# Tuning a nanobody against ribosomal protein uL23

The target is large ribosomal subunit protein uL23 from *Methanococcus maripaludis*.

Target sequence: MDAFDVIKTPIVSEKTMKLIEEENRLVFYVERKATKADVRAAIKELFDAEVADINTSITPKGKKKAYITLKDEYNAGEVAASLGIY

Starting nanobody: EVQLVESGGGLVKPGGSLRLSCAASGFTFGRINMFWFRQAPGKEREFVSAIYPSGNIDYADSVKGRFTISRDNAKNSLYLQMNSLRAEDTAVYYCVTLLLTGFILLYYWGQGTLVTVSS

Predicted complex (target, then binder):
């Protein structure tokens, strides 16, 4: 699946900003049909970052959330900055 | 407002070279991922190259060794040096970035510059 079709939008809140800073973790809405492998590949292609772990859930509105923990050599804060979050 | 304007396309013979430029404005250029994509007539758009804030670079296999991406942060410009051009490189080339605008993630595409490789 094309990386540009996988990653929809970051979820930005007080809670997700803490995840970035304290757990090296990003939260995105992703394509409903995207697998964890699709998400891992998209993060590498879009942000040049490697993923340590992915957890996904479906919201009541049917959107898919991905909690993406980066490997220690990568910084979720820098990825967020490259999107203009900071 | 984010703007991406490509230039440098043209007609070139097989084996020739072109240098594409992308003038960027409306964002902090040096901290952002930048991409080149292309779309040939009747085909889906295709990844060509990426340059990341770290300085790391990626290329599609079809262009590796022939194309070189670079950027000049002082000029807010992205470049693609294309050498050893082939007929299959004929396409509209696009400069692309990905930015959060407000609360919406947007993919910004330039209008494209046409490269034609023909005998």
């Amino acid at each position: 699946m094309d990386a540009f079709d996988v990653i929809k939008t970051p979820i930005v809140s007080e809670k997700t900003m803490k995840l970035i800073e304290e757990e090296n973790r990003l939260v995105f809405y992703v394509e409903r049909k995207a697998t964890k492998a699709d998400v891992r590949a998209a993060i590498k292609e879009l942000f040049d970052a490697e993923v340590a772990d992915i957890n996904t859930s479906i919201t009541p509105k049917g959107k898919k959330k991905a909690y993406i923990t980066l490997k220690d050599e990568y910084n979720a804060g820098e990825v967020a900055a490259s999107l203009g979050i900071y | 407002e984010v703007q991406l304007v490509e230039s440098g396309g043209g007609l070139v013979k097989p084996g020739g070279s072109l240098r594409l430029s992308c003038a960027a404005s409306g964002f902090t250029f040096g901290r952002i991922n930048m991409f080149w994509f292309r779309q040939a007539p009747g085909k889906e758009r295709e990844f060509v190259s990426a340059i990341y804030p770290s300085g790391n670079i990626d290329y599609a296999d079809s262009v590796k060794g022939r194309f070189t991406i670079s950027r000049d942060n002082a000029k807010n410009s992205l470049y693609l040096q294309m050498n050893s051009l082939r007929a299959e490189d004929t396409a509209v080339y696009y400069c692309v970035t990905l930015l959060l605008t407000g609360f919406i993630l947007l993919y910004y595409w330039g209008q494209g510059t046409l490269v034609t490789v023909s005998s």

Every structure and outcome here is a computed prediction, untested by experiment.

## 1. Binder positions 52 and 103

Problem: In the starting nanobody, our first template, CDR2's Tyr52 hydrogen-bonds to the target's Glu45 backbone and packs against its Phe47 and Asp48. CDR3's Phe103 grazes target Thr9. Would asparagine in place of Tyr52 and leucine in place of Phe103 change predicted binding?

Solution: Yes, it weakens, and no reliable pose emerges. Either swap could be responsible.

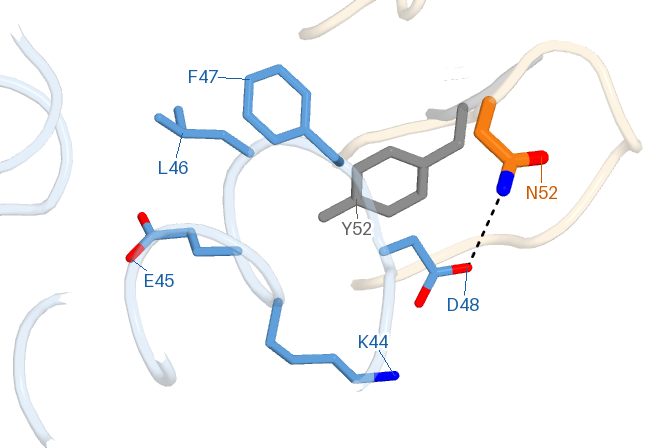
Asparagine (orange) in place of Tyr52 (gray), with target Lys44 through Asp48 (blue). These views use one predicted model apiece and draw its polar contacts as dashes; the text goes by what most predictions agree on, which may be fewer bonds.

## 2. Binder position 32

Problem: CDR1's Ile32 rests against target Ser82. Does valine in its place improve or worsen predicted binding?

Solution: Neither, so the template stays. Valine only brushes Ser82, suggesting that close packing here matters little.

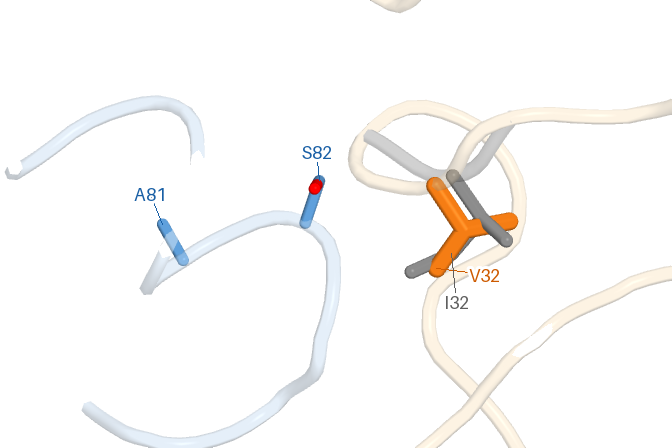
Valine in place of Ile32, with target Ala81 and Ser82.

## 3. Binder position 35

Problem: CDR1's Phe35 leans on target Leu46. Does predicted binding rise with tryptophan in its place?

Solution: No, it falls, and the pose is uncertain. The larger ring may not fit.

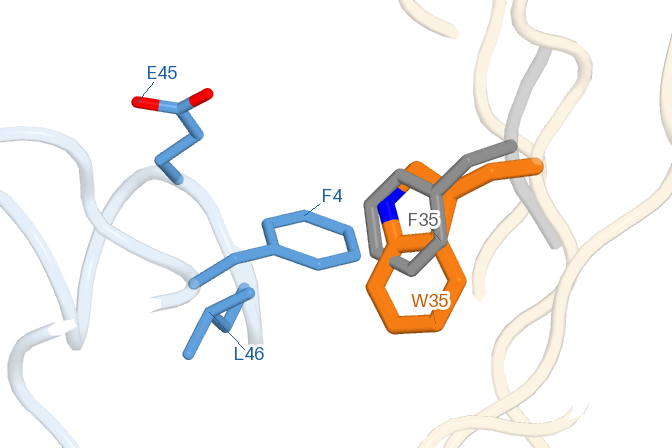
Tryptophan in place of Phe35, with target Phe4, Glu45 and Leu46.

## 4. Binder position 33

Problem: CDR1's Asn33 hydrogen-bonds to the target's Ser82 and Leu46 backbone. How is predicted binding affected by tryptophan in its place?

Solution: Very negatively, leaving no dependable pose. Tryptophan probably crowds a spot suited to a small polar group.

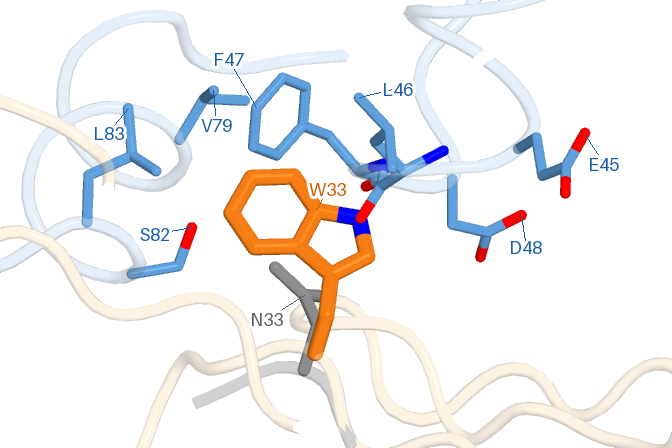
Tryptophan in place of Asn33, overlaid on the template's pose, with target Leu46, Phe47 and Ser82.

## 5. Binder positions 35 and 107

Problem: Phe35 contacts target Leu46, while CDR3's Tyr107 lies against target Phe4 and hydrogen-bonds to the Phe4 and Ile7 backbones. Do leucine in place of Phe35 and glutamate in place of Tyr107 raise, lower or preserve predicted binding?

Solution: They lower it, and the candidate cannot be placed reliably. Losing either aromatic ring could cost hydrophobic packing.

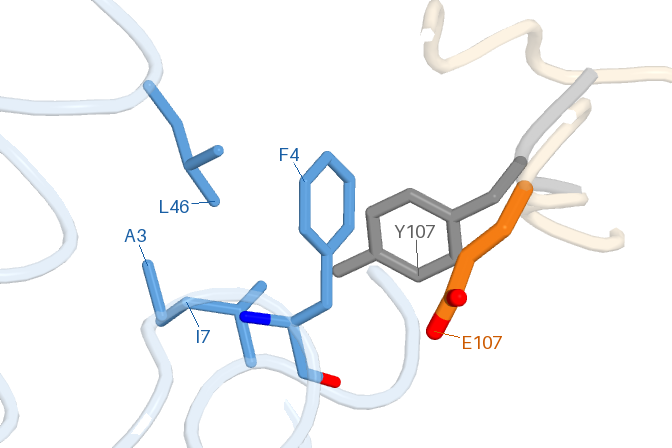
Glutamate in place of Tyr107, with target Phe4 and Ile7.

## 6. Binder positions 53 and 58

Problem: In CDR2, Pro53 grazes target Ser82 and Asp58 has no steady contact. Would alanine in place of Pro53 and lysine in place of Asp58 change predicted binding?

Solution: Yes, it strengthens, and this candidate becomes the template. Ala53 still grazes Ser82, Lys58 brushes target Glu45, and Tyr52 gains packing against target Leu46. Reversing a negative charge near Glu45 may help, though neither swap is tested alone.

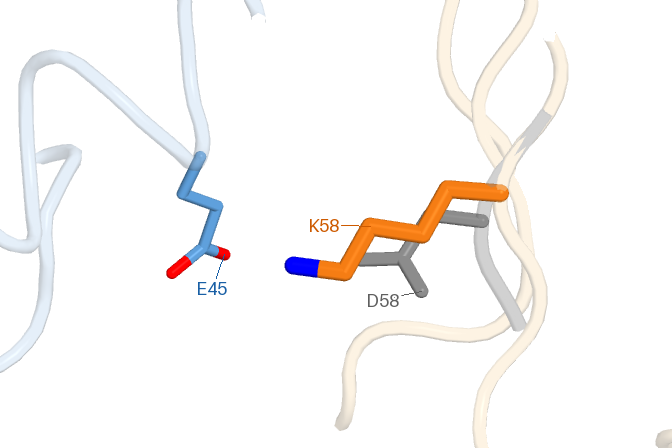
Lysine in place of Asp58, with target Glu45.

## 7. Binder positions 32, 100 and 106

Problem: Ile32 contacts target Ser82. In CDR3, Leu100 touches target Pro10 and shares a backbone hydrogen bond with target Leu83, while Leu106 has no steady contact. Do valines in place of Ile32 and Leu100, with isoleucine in place of Leu106, improve or worsen predicted binding?

Solution: They improve it, and all three carry forward. Val100 keeps those contacts and also reaches target Ile85, Val32 skims Ser82, and Ile106 stays unengaged. Binder Leu99 gains packing against target Leu83, while binder Leu105 loses it against Pro10. Since Val32 alone looks neutral, the CDR3 swaps probably explain the gain.

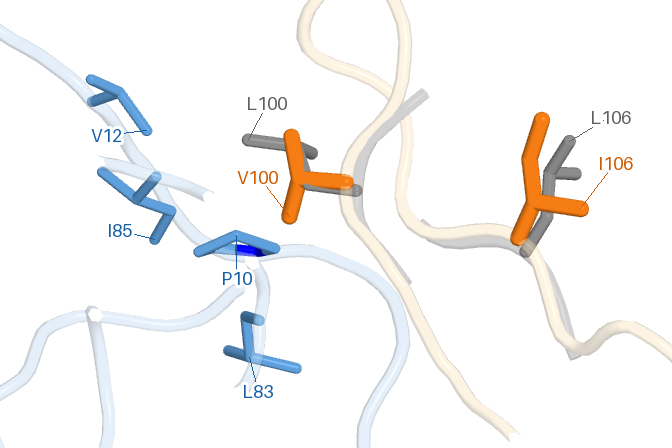
Valine in place of Leu100 and isoleucine in place of Leu106, with target Pro10, Leu83 and Ile85.

## 8. Binder position 52

Problem: Tyr52 now lies along target Glu45 through Asp48, still hydrogen-bonded to the Glu45 backbone. Does predicted binding rise with histidine in its place?

Solution: No, it falls. Histidine keeps the hydrogen bond but loses packing against Glu45 and Leu46. Binder Ser54 and Asn56 gain contacts with target Asp48, and Asn33 with target Ser82, yet the larger ring's coverage apparently matters more.

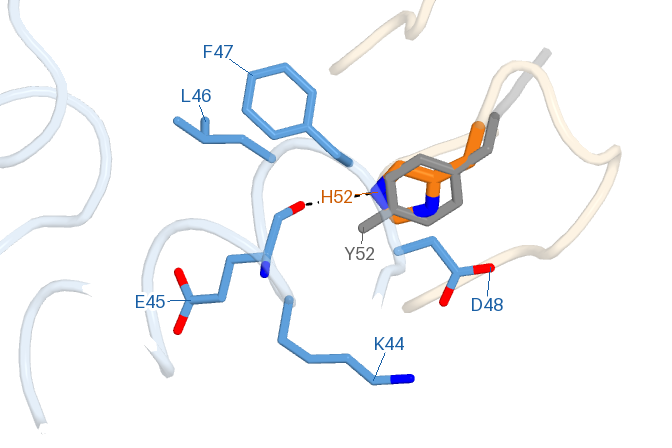
Histidine in place of Tyr52, with target Lys44 through Asp48.

## 9. Binder position 52

Problem: Tyr52 covers that same target stretch in the template. How is predicted binding affected by valine in its place?

Solution: Very negatively, with no trustworthy pose. Valine offers neither a ring nor a side-chain hydrogen bond, which may explain why it fares worse than histidine.

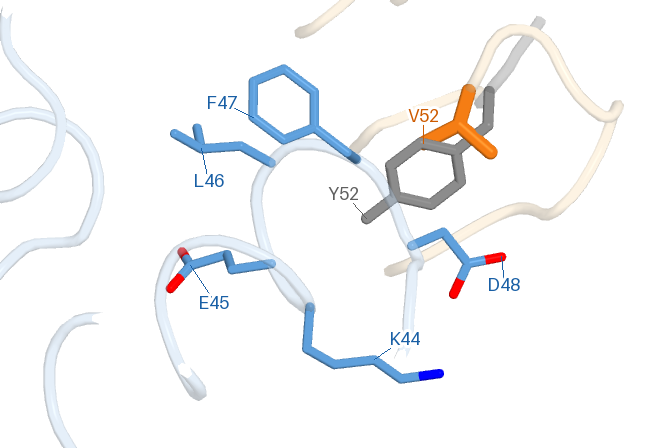
Valine in place of Tyr52, with target Lys44 through Asp48.

## 10. Binder position 98

Problem: CDR3's Leu98 sits against target Phe47 and Leu83. Does proline in its place raise, lower or preserve predicted binding?

Solution: It raises it, and proline joins the template. Only the Leu83 packing remains, so contacts do not explain the gain. Proline may stiffen the loop in a useful shape.

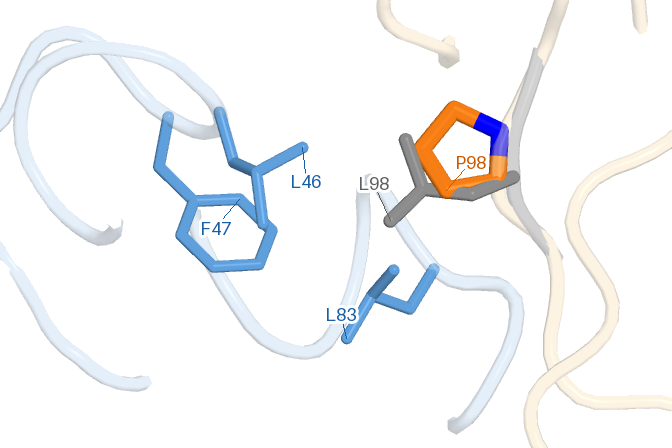
Proline in place of Leu98, with target Leu46, Phe47 and Leu83.

## 11. Binder positions 58 and 103

Problem: Lys58 brushes target Glu45, and Phe103 grazes target Thr9. Would histidine in place of Lys58 and glycine in place of Phe103 change predicted binding?

Solution: Yes, it strengthens, and both swaps are kept. His58 packs against and hydrogen-bonds to target Asp48, while Gly103 skims target Thr9 and Pro10. The new bond or glycine's backbone freedom could contribute.

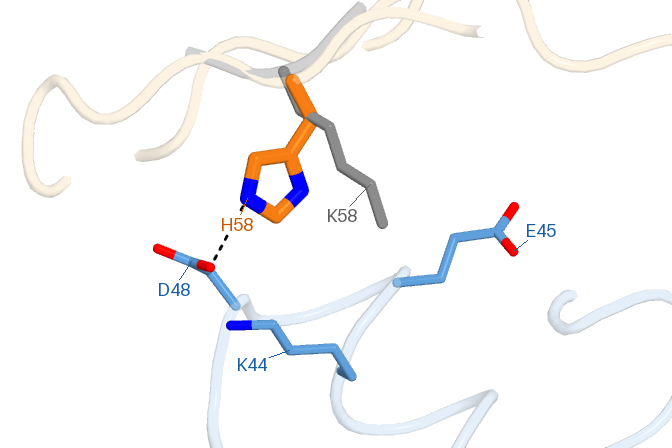
Histidine in place of Lys58, with target Lys44, Glu45 and Asp48.

## 12. Binder position 35

Problem: Phe35 now spans target Phe4 and Leu46. Does isoleucine in its place improve or worsen predicted binding?

Solution: It worsens it sharply. Isoleucine keeps Leu46 but loses Phe4, although the binder's own Phe47 picks up target Glu45. With tryptophan also unfavorable, this site seems to suit phenylalanine's size and flat shape.

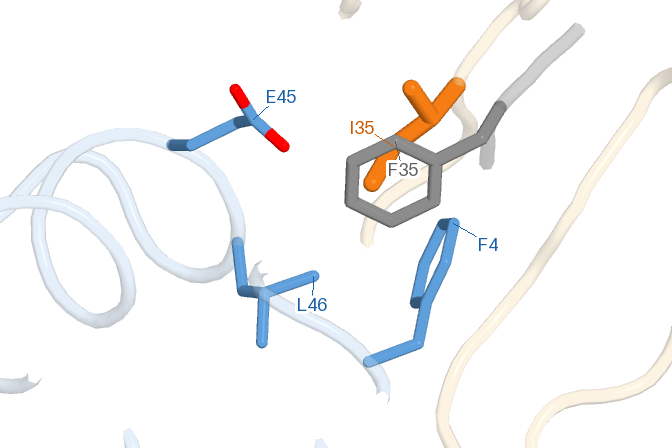
Isoleucine in place of Phe35, with target Phe4, Glu45 and Leu46.

## 13. Binder positions 100, 105 and 107

Problem: In CDR3, Val100 contacts target Pro10, Leu83 and Ile85, Leu105 lines target Ile7 through Thr9, and Tyr107 engages target Phe4 and Ile7. Does predicted binding rise with proline in place of Val100, tyrosine in place of Leu105 and tryptophan in place of Tyr107?

Solution: No, it falls steeply, leaving the pose unresolved. Proline cannot donate a backbone hydrogen bond, which may break the link to Leu83, and the bulkier rings could clash.

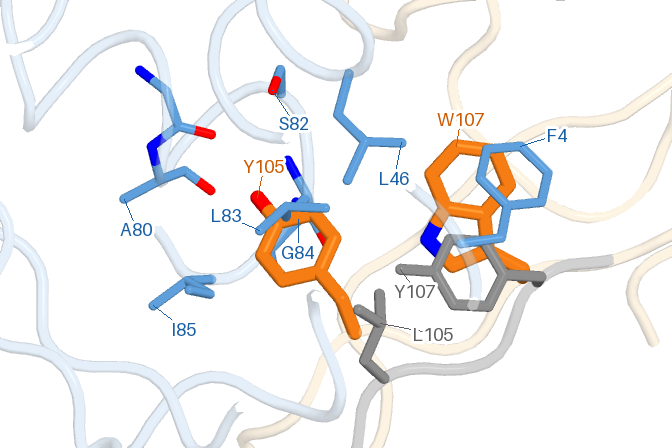
Tyrosine in place of Leu105 and tryptophan in place of Tyr107, overlaid on the template's pose, with target Phe4, Leu46 and Leu83.

## 14. Binder position 107

Problem: Tyr107 rests on target Phe4 and hydrogen-bonds to the target's Ile7 backbone. How is predicted binding affected by histidine in its place?

Solution: Negatively. Histidine still meets Phe4 but loses the hydrogen bond, probably because it lacks tyrosine's reach.

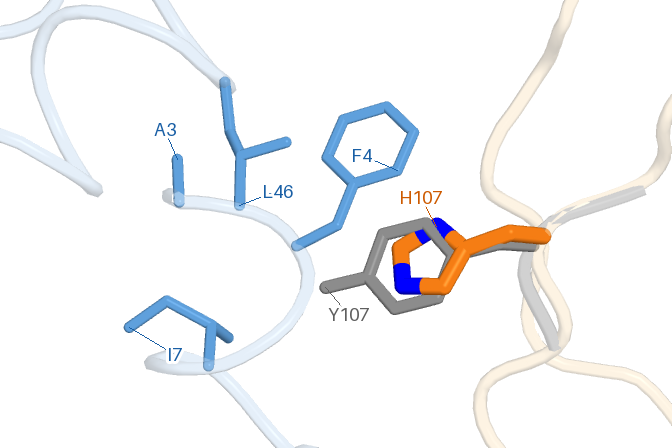
Histidine in place of Tyr107, with target Phe4 and Ile7.

## 15. Binder positions 33 and 107

Problem: Asn33 and Tyr107 hydrogen-bond to the target backbone at Leu46 and Ile7, respectively. Do histidine in place of Asn33 and isoleucine in place of Tyr107 raise, lower or preserve predicted binding?

Solution: They lower it greatly. His33 contacts target Phe47 and Ser82, and Ile107 meets target Phe4, but both backbone bonds disappear, along with some packing elsewhere. Those losses probably outweigh the new contacts, though each swap's share is unknown.

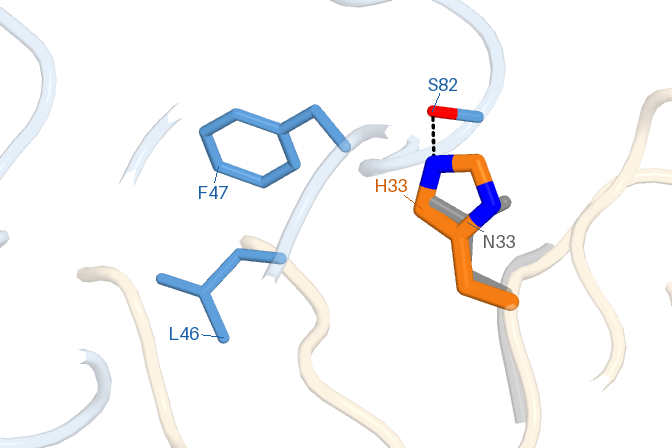
Histidine in place of Asn33, with target Leu46, Phe47 and Ser82.

## 16. Binder position 99

Problem: CDR3's Leu99 now only brushes target Ser82 and Leu83. Would alanine in its place change predicted binding?

Solution: Yes, it weakens. Alanine grazes just Leu83. Such faint contacts explain little, but leucine's bulk may support the loop.

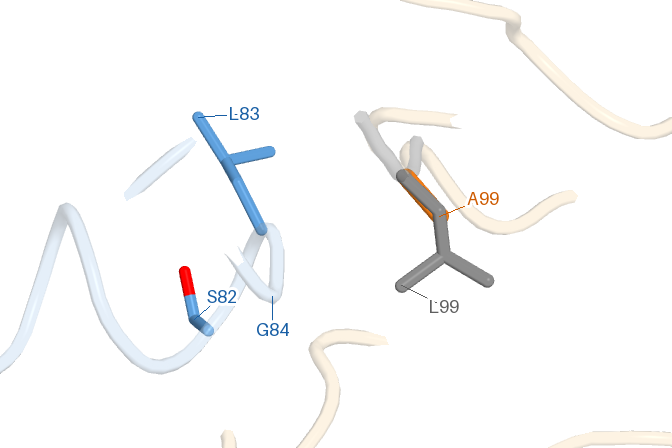
Alanine in place of Leu99, with target Ser82, Leu83 and Gly84.

## 17. Binder position 29

Problem: CDR1's Phe29 makes no lasting target contact. Does leucine in its place improve or worsen predicted binding?

Solution: It improves it, and leucine enters the template. It has no steady contact either, so the effect may be indirect, through the shape of CDR1.

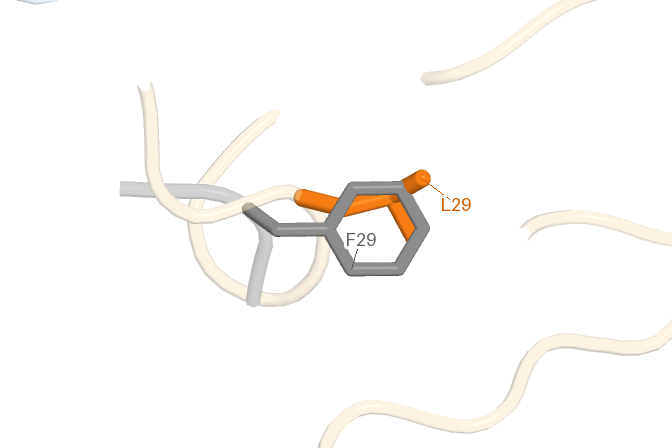
Leucine in place of Phe29, with no target residue close enough to draw.

## 18. Binder position 99

Problem: Leu99 still skims target Ser82 and Leu83. Does predicted binding rise with phenylalanine in its place?

Solution: No, it stays flat, and leucine remains. Phe99 packs against target Leu83 and Gly84, and Val32 against target Ser82, but Phe35 loses target Phe4. These changes may cancel.

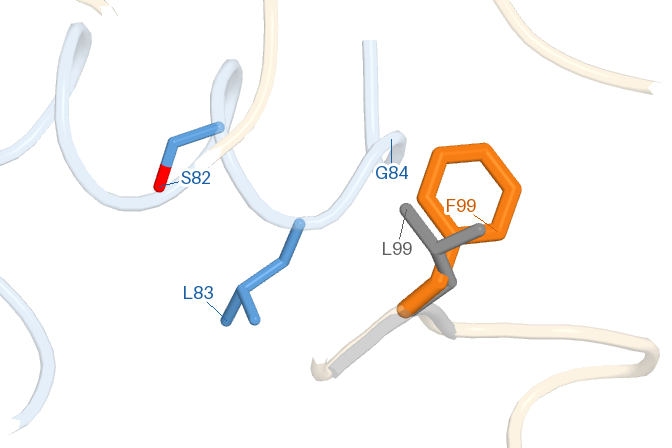
Phenylalanine in place of Leu99, with target Ser82, Leu83 and Gly84.

## What uL23 wants from a binder

Candidate 17 is the best overall, with a confidently modelled interface and far better predicted binding than the start. Its swaps leave it with Leu29, Val32, Ala53, His58, Pro98, Val100, Gly103 and Ile106.

Final sequence: EVQLVESGGGLVKPGGSLRLSCAASGFTLGRVNMFWFRQAPGKEREFVSAIYASGNIHYADSVKGRFTISRDNAKNSLYLQMNSLRAEDTAVYYCVTPLVTGGILIYYWGQGTLVTVSS

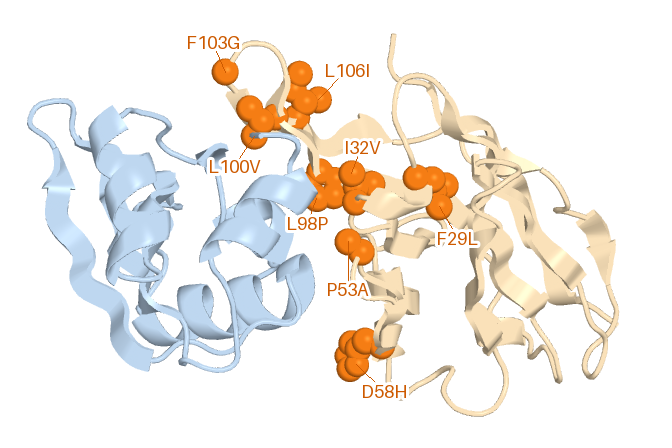
The final complex, with the target pale blue, the binder pale orange and changed side chains as orange spheres.

The predictions favor hydrophobic cover for target Phe4, supplied by binder Phe35, Phe37, Val96, Tyr107 and Trp109. Alongside, binder Arg45 forms salt bridges with target Asp2 and Asp5. They also favor side chains that reach the target's backbone: asparagine at binder position 33 and tyrosines at 52 and 107.

In CDR3, the favored arrangement has proline at 98, a bulky hydrophobic residue at 99, and Val100 and Leu105 combining packing with backbone hydrogen bonds to target Leu83 and Thr9. Binder position 58, near acidic target residues, may prefer histidine or lysine to aspartate, though neither is tested alone.

The predictions argue against shrinking either key tyrosine, putting a large ring at 33, or trading Phe35 for something bigger or nonaromatic.